Client: My target is ribosomal protein bL21 from Wigglesworthia glossinidia brevipalpis: MYAIFKINGVQYKAKSGSVVCLNKISGDIGSTIEIKKIMALFNDEKIIFGQPFIKNSRIIATIKKHINGKKISIVKFSRRKHFKKITGYRQKLTNIKIIDICC

My starting antibody Fv is: VH: QVQLVQSGAEVKKPGASVKVSCKASGYGSINHLMHWVRQAPGQGLEWMGYILMKSGSTKYNEKFKGKATMTSDTSASTAYMELSSLRSDDTAVYYCARGSRTHDTIAYWGQGTTVTVSS VL: DIVMTQSPSTLSASVGDRVTITCKASQSVRDDLAWYQQKPGKAPKLLISDADELQSGVPSRFSGSGSGTEFTLTISSLQPDDFATYFCQQYFIAPLTFGQGTKLEIK

In silico complex, binder last:
């Protein structure tokens, strides 16, 4: 079974046992989070879509680690303003393990 | 620092019910799954299910649906498991257990609650 | 359900022996495998998490290895305190499942 779910405005796809890398969320390593914003569930025989979210469903996951991503150079161009801006940014990420997808 | 203290042993007659408690202390206890595991005399360990204490969300092993009911009281940091319609084959030690702060496997176990069902 | 199968079911050994217990999963559990020690009348004690990560306070003679479907627990030099029953357990997906146990007895 796969789910499409939303956390902090970003969509993710996973099945039970998957490790999913998210934009950083708060919480201690080993703690459990409950995800209720589930947009779709895919099982062997059917697909369930939410409007916008599936009622009475949840994903149980644990926080595995918090990591710092690679430094990313963000380049902004404006042809109309004739300028170039380069900003360094380090993405903060959280790995979660999907323990269970309940419906 | 994490400690799970279970209620004492119970002797019950067939058809009765029993409610086992598990009081959790230590950091972050309501943010973790509380698992229930049984061990019948001379047998291995069976996972019965979990409860997320903060929300009351549960998952039951299919074998124990209708037999076991898990609840929580977050203000008391206590999980409960009620067994209904007791039979002699429900005689076992029942453990509560939870994960640590640093990994997602079960690390802390209660001392166990012996439930004996006899005529 | 993921079936966990341990071998041997019973192992007789002497103090100072090196012993190995194996655990096979019916499908991959990656490294989401734990080993527990249980003595009669006591709750299980976690020895190893993530297949090979020794828990704090567990003697260094205990080690784990493996990934996927095959795992081993090794005790490099048995001590009197090590005679107990050992369980593997997968926590990759629910339902969580335990091996049937390996009883380690004094020879």

What is the site like?

Consultant: It is mostly strands, offering backbone around Gly30 and Thr32, hydrophobic Ile60 and Ile99, acidic Glu34 and Asp100, and basic Lys64 and Lys97. Numbering is sequential along each chain; antibody residues are marked heavy or light, and unmarked ones are the target's. All structures and outcomes here are computed, not measured.

Client: Would ordering heavy Y27I give me a better binder?

Consultant: No, a predicted equivalent. Heavy Tyr27 hydrogen-bonds to Asp28 and rests against it, while isoleucine makes no lasting contact, so that interaction seems dispensable.

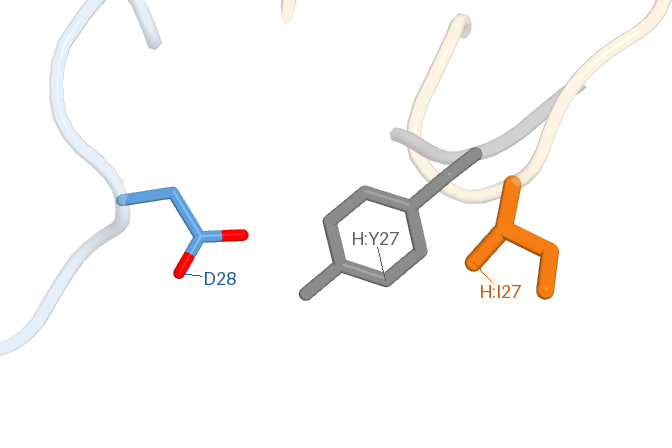
Heavy Y27I beside Asp28, with the old side chain gray, the new orange and target residues blue. Only one of the repeated predictions is pictured each time, with dashes for its possible hydrogen bonds; the description keeps to bonds found in a majority of the models.

Client: Is the heavy S55N mutant going to bind worse?

Consultant: No, about equally in the predictions. Asparagine, also small and polar, keeps serine's hydrogen bond to Glu34.

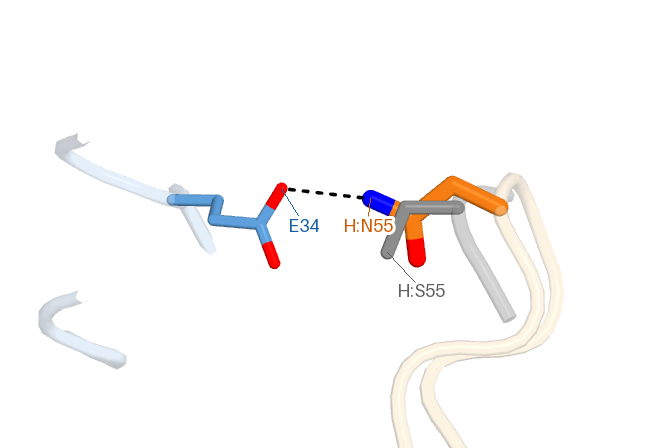
Heavy S55N beside Glu34.

Client: Will the target be bound less tightly after light F92D and I93L?

Consultant: Probably, the predictions say. Light Phe92 lies against Gly17, which aspartate fails to hold, and light Leu93 only grazes Ser16 where isoleucine packed. Lost packing may be the cost.

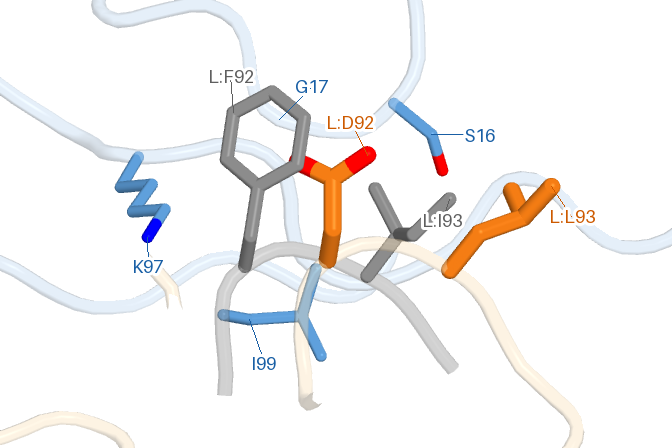
Light F92D and I93L with Ser16, Gly17, Lys97 and Ile99.

Client: I need at least the starting affinity. Does heavy Y27K, H32K and H103Y clear that bar?

Consultant: Yes, it is predicted to match it. Heavy Lys32 keeps histidine's hydrogen bond to the Gly30 backbone, while neither other new residue settles on the target.

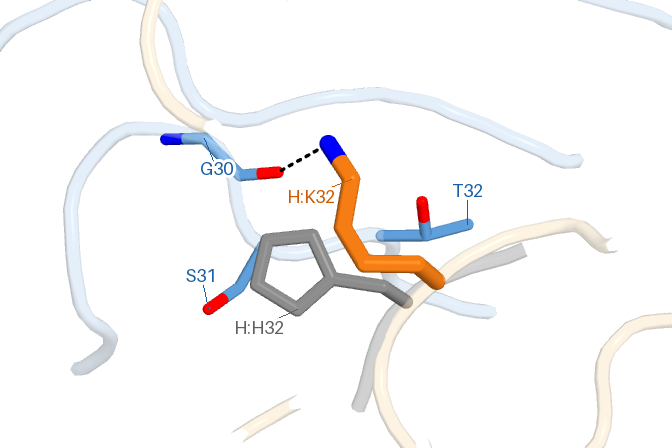
Heavy H32K with Gly30, Ser31 and Thr32.

Client: Would heavy H32Y and R101S with light Y91R give me a better binder?

Consultant: No, a far worse one is predicted, with no reliable pose. Light Tyr91 bonds through its backbone to Lys97, so arginine there might be repelled, but the three mutations cannot be separated.

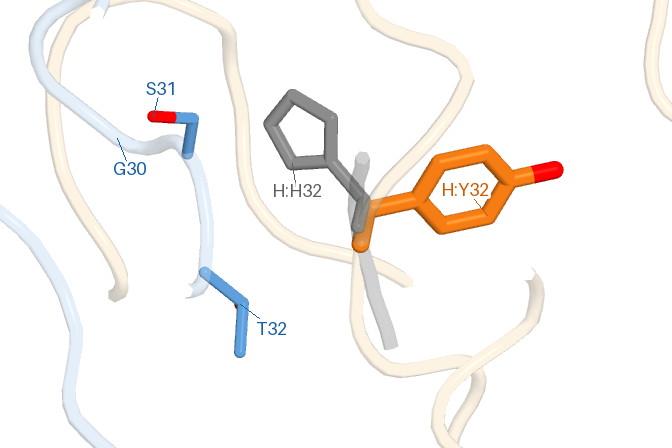
Heavy H32Y with Gly30, Ser31 and Thr32.

Client: Is heavy Y50E going to bind worse?

Consultant: Yes, far worse as modelled, and it docks nowhere convincingly. Heavy Tyr50 covers Ile60 and hydrogen-bonds to Asp100. Glutamate presumably gives up that packing and puts one acid beside another.

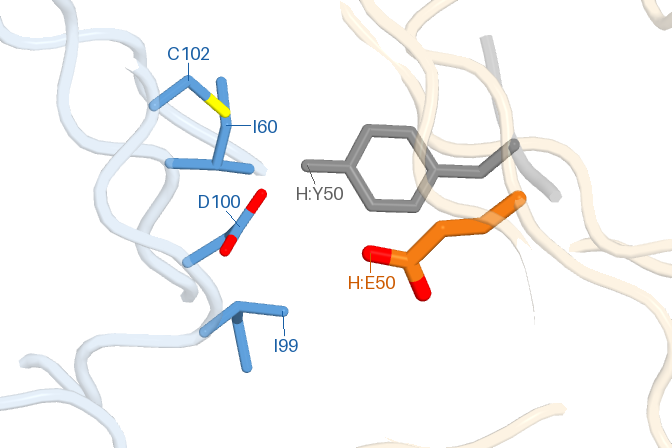
Heavy Y50E with Ile60, Ile99, Asp100 and Cys102.

Client: Will the target be bound less tightly after heavy H103G and light I93L?

Consultant: No, slightly more tightly by prediction, making this the current lead. Light Leu93 preserves the Ser16 contact, and heavy Gly103, like histidine, only skims the target. Neighbouring heavy Asp104 loses its Thr62 hydrogen bond but settles against Lys97, perhaps because glycine lets the loop adjust.

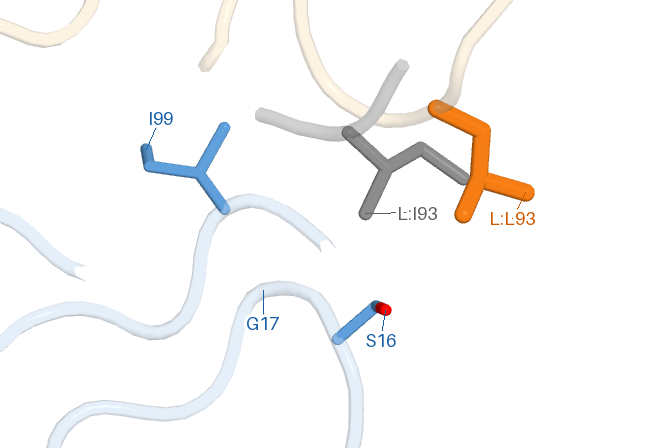
Light I93L with Ser16, Gly17 and Ile99.

Client: Does heavy H32Y and R101G with light F92Y at least equal the current lead?

Consultant: Yes, it is a predicted match, so the lead stays. Heavy His32 and Arg101 take their Gly30 hydrogen bonds with them, possibly offset by heavy Ile30 meeting Gly30 and Ser31. Light Tyr92 keeps a ring on Gly17.

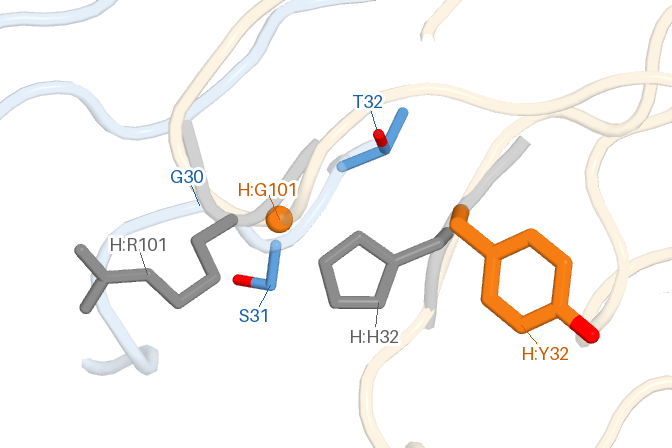
Heavy H32Y and R101G with Gly30, Ser31 and Thr32.

Client: Would ordering heavy L33T, S57K and T102N improve on what I have?

Consultant: No, expect a far worse binder, without a trustworthy pose. Heavy Leu33 sits on Thr32 and Ile60, and heavy Ser57 bonds to Glu34 beside Arg58, whereas heavy Thr102 is peripheral. Lost hydrophobic contact or lysine near Arg58 could be responsible.

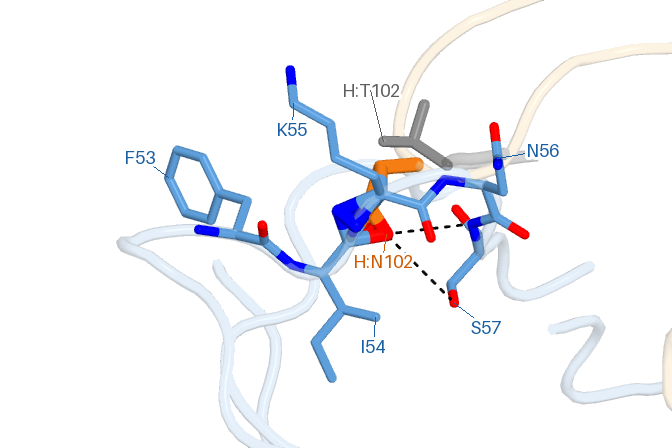
Heavy T102N, with the old binder laid onto the new pose, and target residues Phe53 to Ser57.

Client: Is heavy T102E going to bind worse?

Consultant: Yes, it is computed to be worse. Glutamate, like threonine, only brushes the area around Gly30 and Lys64, forming no salt bridge. The contacts don't explain the drop.

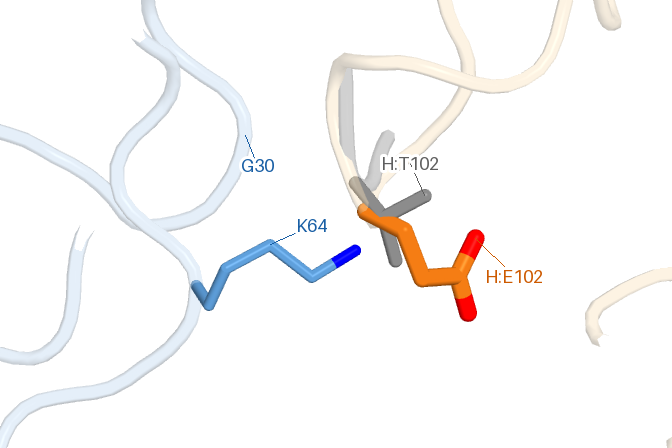
Heavy T102E with Gly30 and Lys64.

Client: Will binding be looser after heavy N31T and K59N with light R30W?

Consultant: Yes, far looser in the predictions. Heavy Asn59 replaces a salt bridge to Asp100 with a hydrogen bond, and light Trp30 loses arginine's bond to the Gly17 backbone. Heavy Thr31 retains the backbone pairing with Thr32, so the other two look likelier causes.

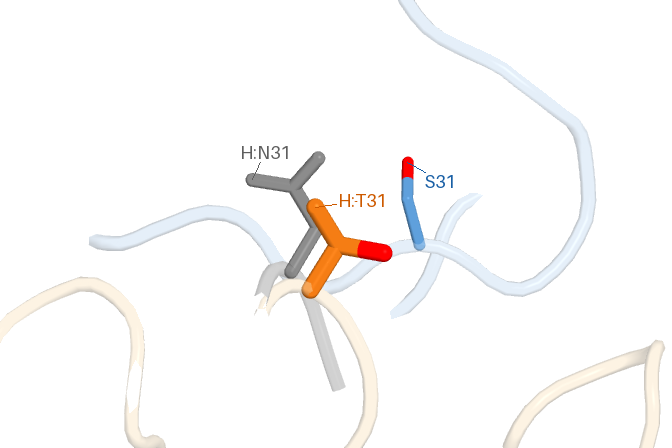
Heavy N31T beside the target's Ser31.

Client: I need to match the current lead. Does heavy T102L clear that bar?

Consultant: Yes, its predicted binding is about level. Leucine stays at the fringe near Gly30 and Lys64, apparently finding little to bury.

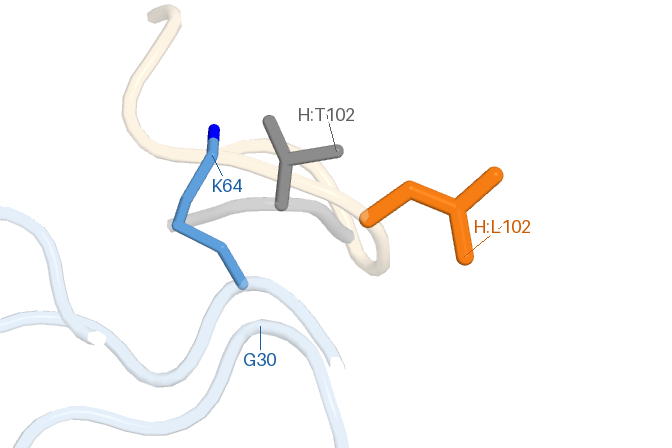
Heavy T102L with Gly30 and Lys64.

Client: Would heavy H32Y, L52Y and R101G give me a better binder?

Consultant: Yes, a better one is predicted, and it becomes the current lead. Heavy Tyr52 keeps leucine's Thr32 contact, adds a hydrogen bond to that backbone and reaches Glu34. Heavy Tyr32 lies over Gly30 and Ser31, although the Gly30 hydrogen bonds go. Heavy H32Y and R101G brought no gain alongside light F92Y, which points to heavy Tyr52 without isolating it.

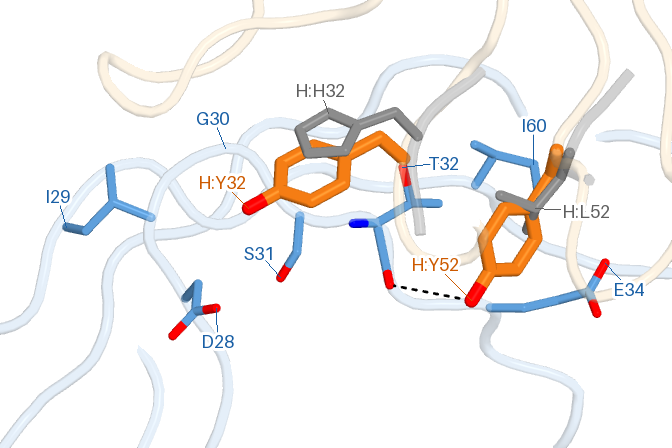
Heavy H32Y and L52Y with Gly30, Ser31, Thr32, Glu34 and Ile60.

Client: Is light A94L going to bind worse?

Consultant: No, better as modelled, so it joins the current lead. Alanine has no stable contact, whereas leucine reaches Ile99 and Asp100, and heavy Tyr50 also closes against Asp100. The larger hydrophobic side chain plausibly fills unused space.

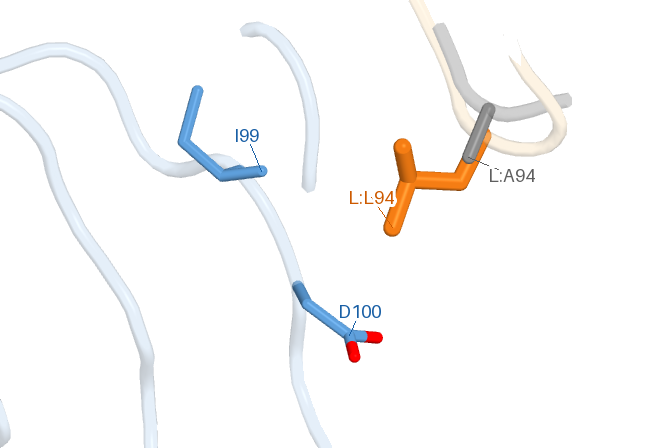
Light A94L with Ile99 and Asp100.

Client: Will the target be held less tightly after heavy T102E with light F92Y and L96W?

Consultant: No, about equally tightly by prediction. Heavy Glu102 now forms a salt bridge with Lys64, but heavy Tyr32 leaves Gly30 and Ser31, perhaps cancelling the benefit. Light Tyr92 still covers Gly17, and light Trp96 makes no sustained contact.

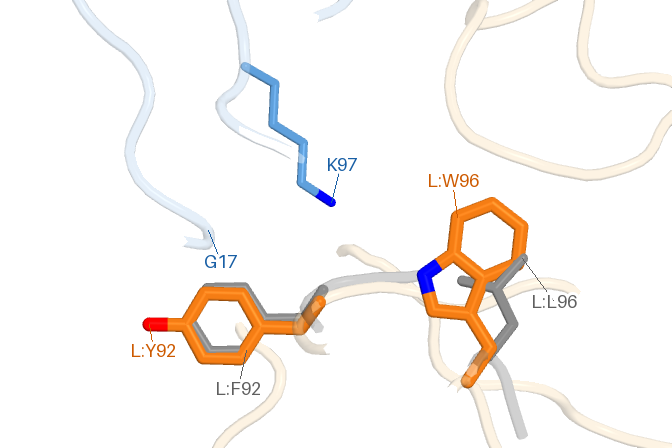
Light F92Y and L96W with Gly17 and Lys97.

Client: Is heavy Y32S with light Y91D at least as good as the current lead?

Consultant: No, it is expected to fall short. Serine loses the ring's packing over Gly30 and Ser31. Light Asp91 keeps the backbone bond to Lys97 and adds a salt bridge, which apparently cannot make up for removing the tyrosines.

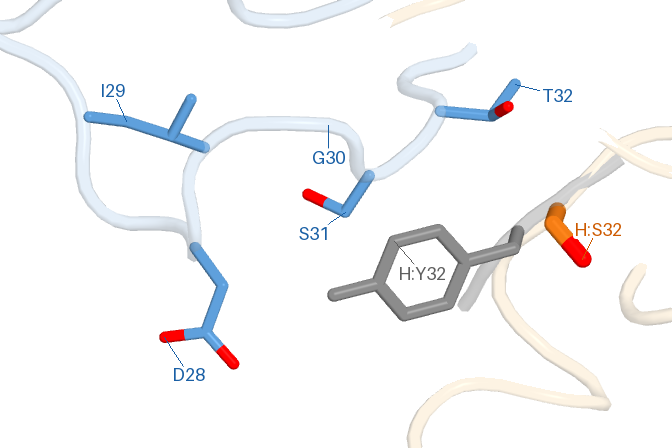
Heavy Y32S with target residues Asp28 to Thr32.

Client: Would ordering heavy S57T get me a better binder?

Consultant: No, an equivalent one as computed. Threonine preserves serine's hydrogen bonds to Glu34 and Arg58 and adds contact with Ile60, while heavy Asp104 loses some packing.

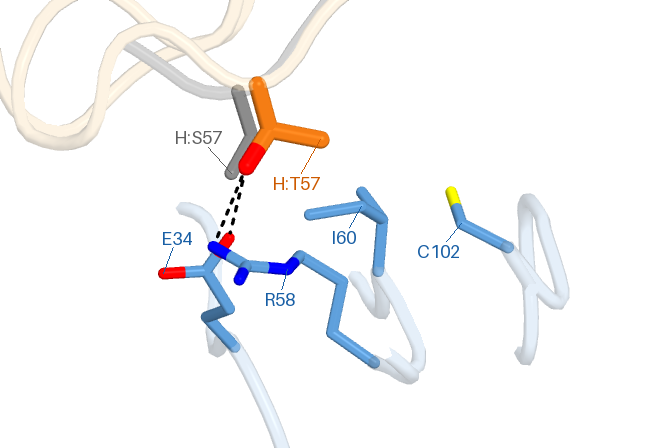
Heavy S57T with Glu34, Arg58, Ile60 and Cys102.

Client: Is the heavy N31L, Y32H and G101T mutant going to bind worse?

Consultant: No, about equally, the predictions say. Heavy Leu31 retains the backbone pairing with Thr32, heavy His32 covers Gly30 and Ser31 as tyrosine does, and heavy Thr101 remains marginal.

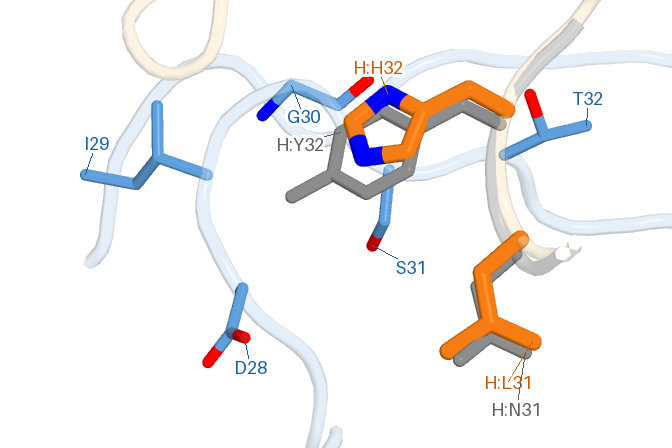
Heavy Y32H and N31L with target residues Asp28 to Thr32.

Client: Will the target be bound less tightly after heavy Y32L and Y50I?

Consultant: Yes, far less tightly by prediction. Heavy Leu32 only grazes Thr32, and heavy Ile50 loses tyrosine's hold on Ile60 and Asp100. The salt bridge from heavy Lys59 also goes. Branched aliphatic side chains seem poor substitutes for this pair of rings.

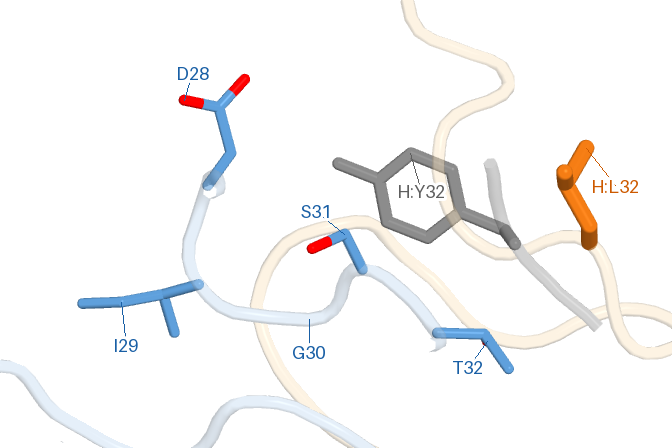
Heavy Y32L with target residues Asp28 to Thr32.

Client: Which design comes out best overall?

Consultant: The one carrying heavy H32Y, L52Y, R101G and H103G with light I93L and A94L. It has a confidently modelled interface and is predicted to bind far better than the start: VH: QVQLVQSGAEVKKPGASVKVSCKASGYGSINYLMHWVRQAPGQGLEWMGYIYMKSGSTKYNEKFKGKATMTSDTSASTAYMELSSLRSDDTAVYYCARGSGTGDTIAYWGQGTTVTVSS VL: DIVMTQSPSTLSASVGDRVTITCKASQSVRDDLAWYQQKPGKAPKLLISDADELQSGVPSRFSGSGSGTEFTLTISSLQPDDFATYFCQQYFLLPLTFGQGTKLEIK

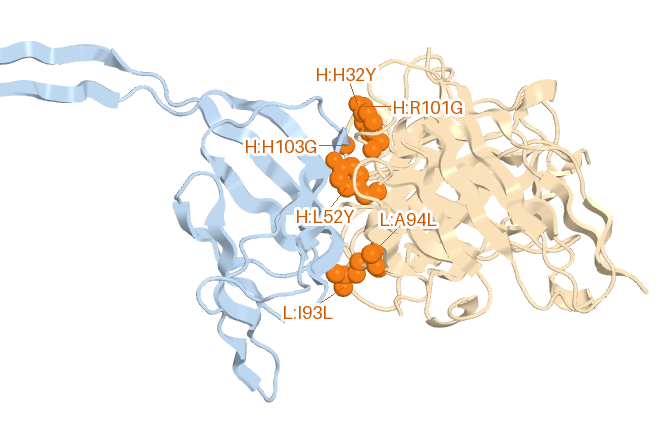
The final complex, with the target pale blue, the binder pale orange and side chains that differ from the start as orange spheres.

Client: So what does this target want from a binder?

Consultant: The predictions favor covering Ile60, Ile99 and Asp100 with heavy Tyr50, heavy Leu33 and light Leu94. Along Gly30 to Glu34, they favor heavy Tyr52, tyrosine or histidine at heavy 32, and small hydrogen-bonding residues at heavy 55 and 57, while heavy 31 works through its backbone. Opposite charges complete the modelled interface: heavy Lys59 meets Asp100, heavy Asp104 meets Lys64 and Lys97, and light Asp32 also meets Lys97. Near Gly17, light Arg30 and an aromatic at light 92 look worth keeping.

They argue most directly against replacing heavy Tyr50, and, from combined mutants only, against charging light 91 or removing heavy Lys59. Heavy 27 tolerates the substitutions tried, and glutamate at heavy 102 brings no predicted gain, even in a mutant where it forms a salt bridge.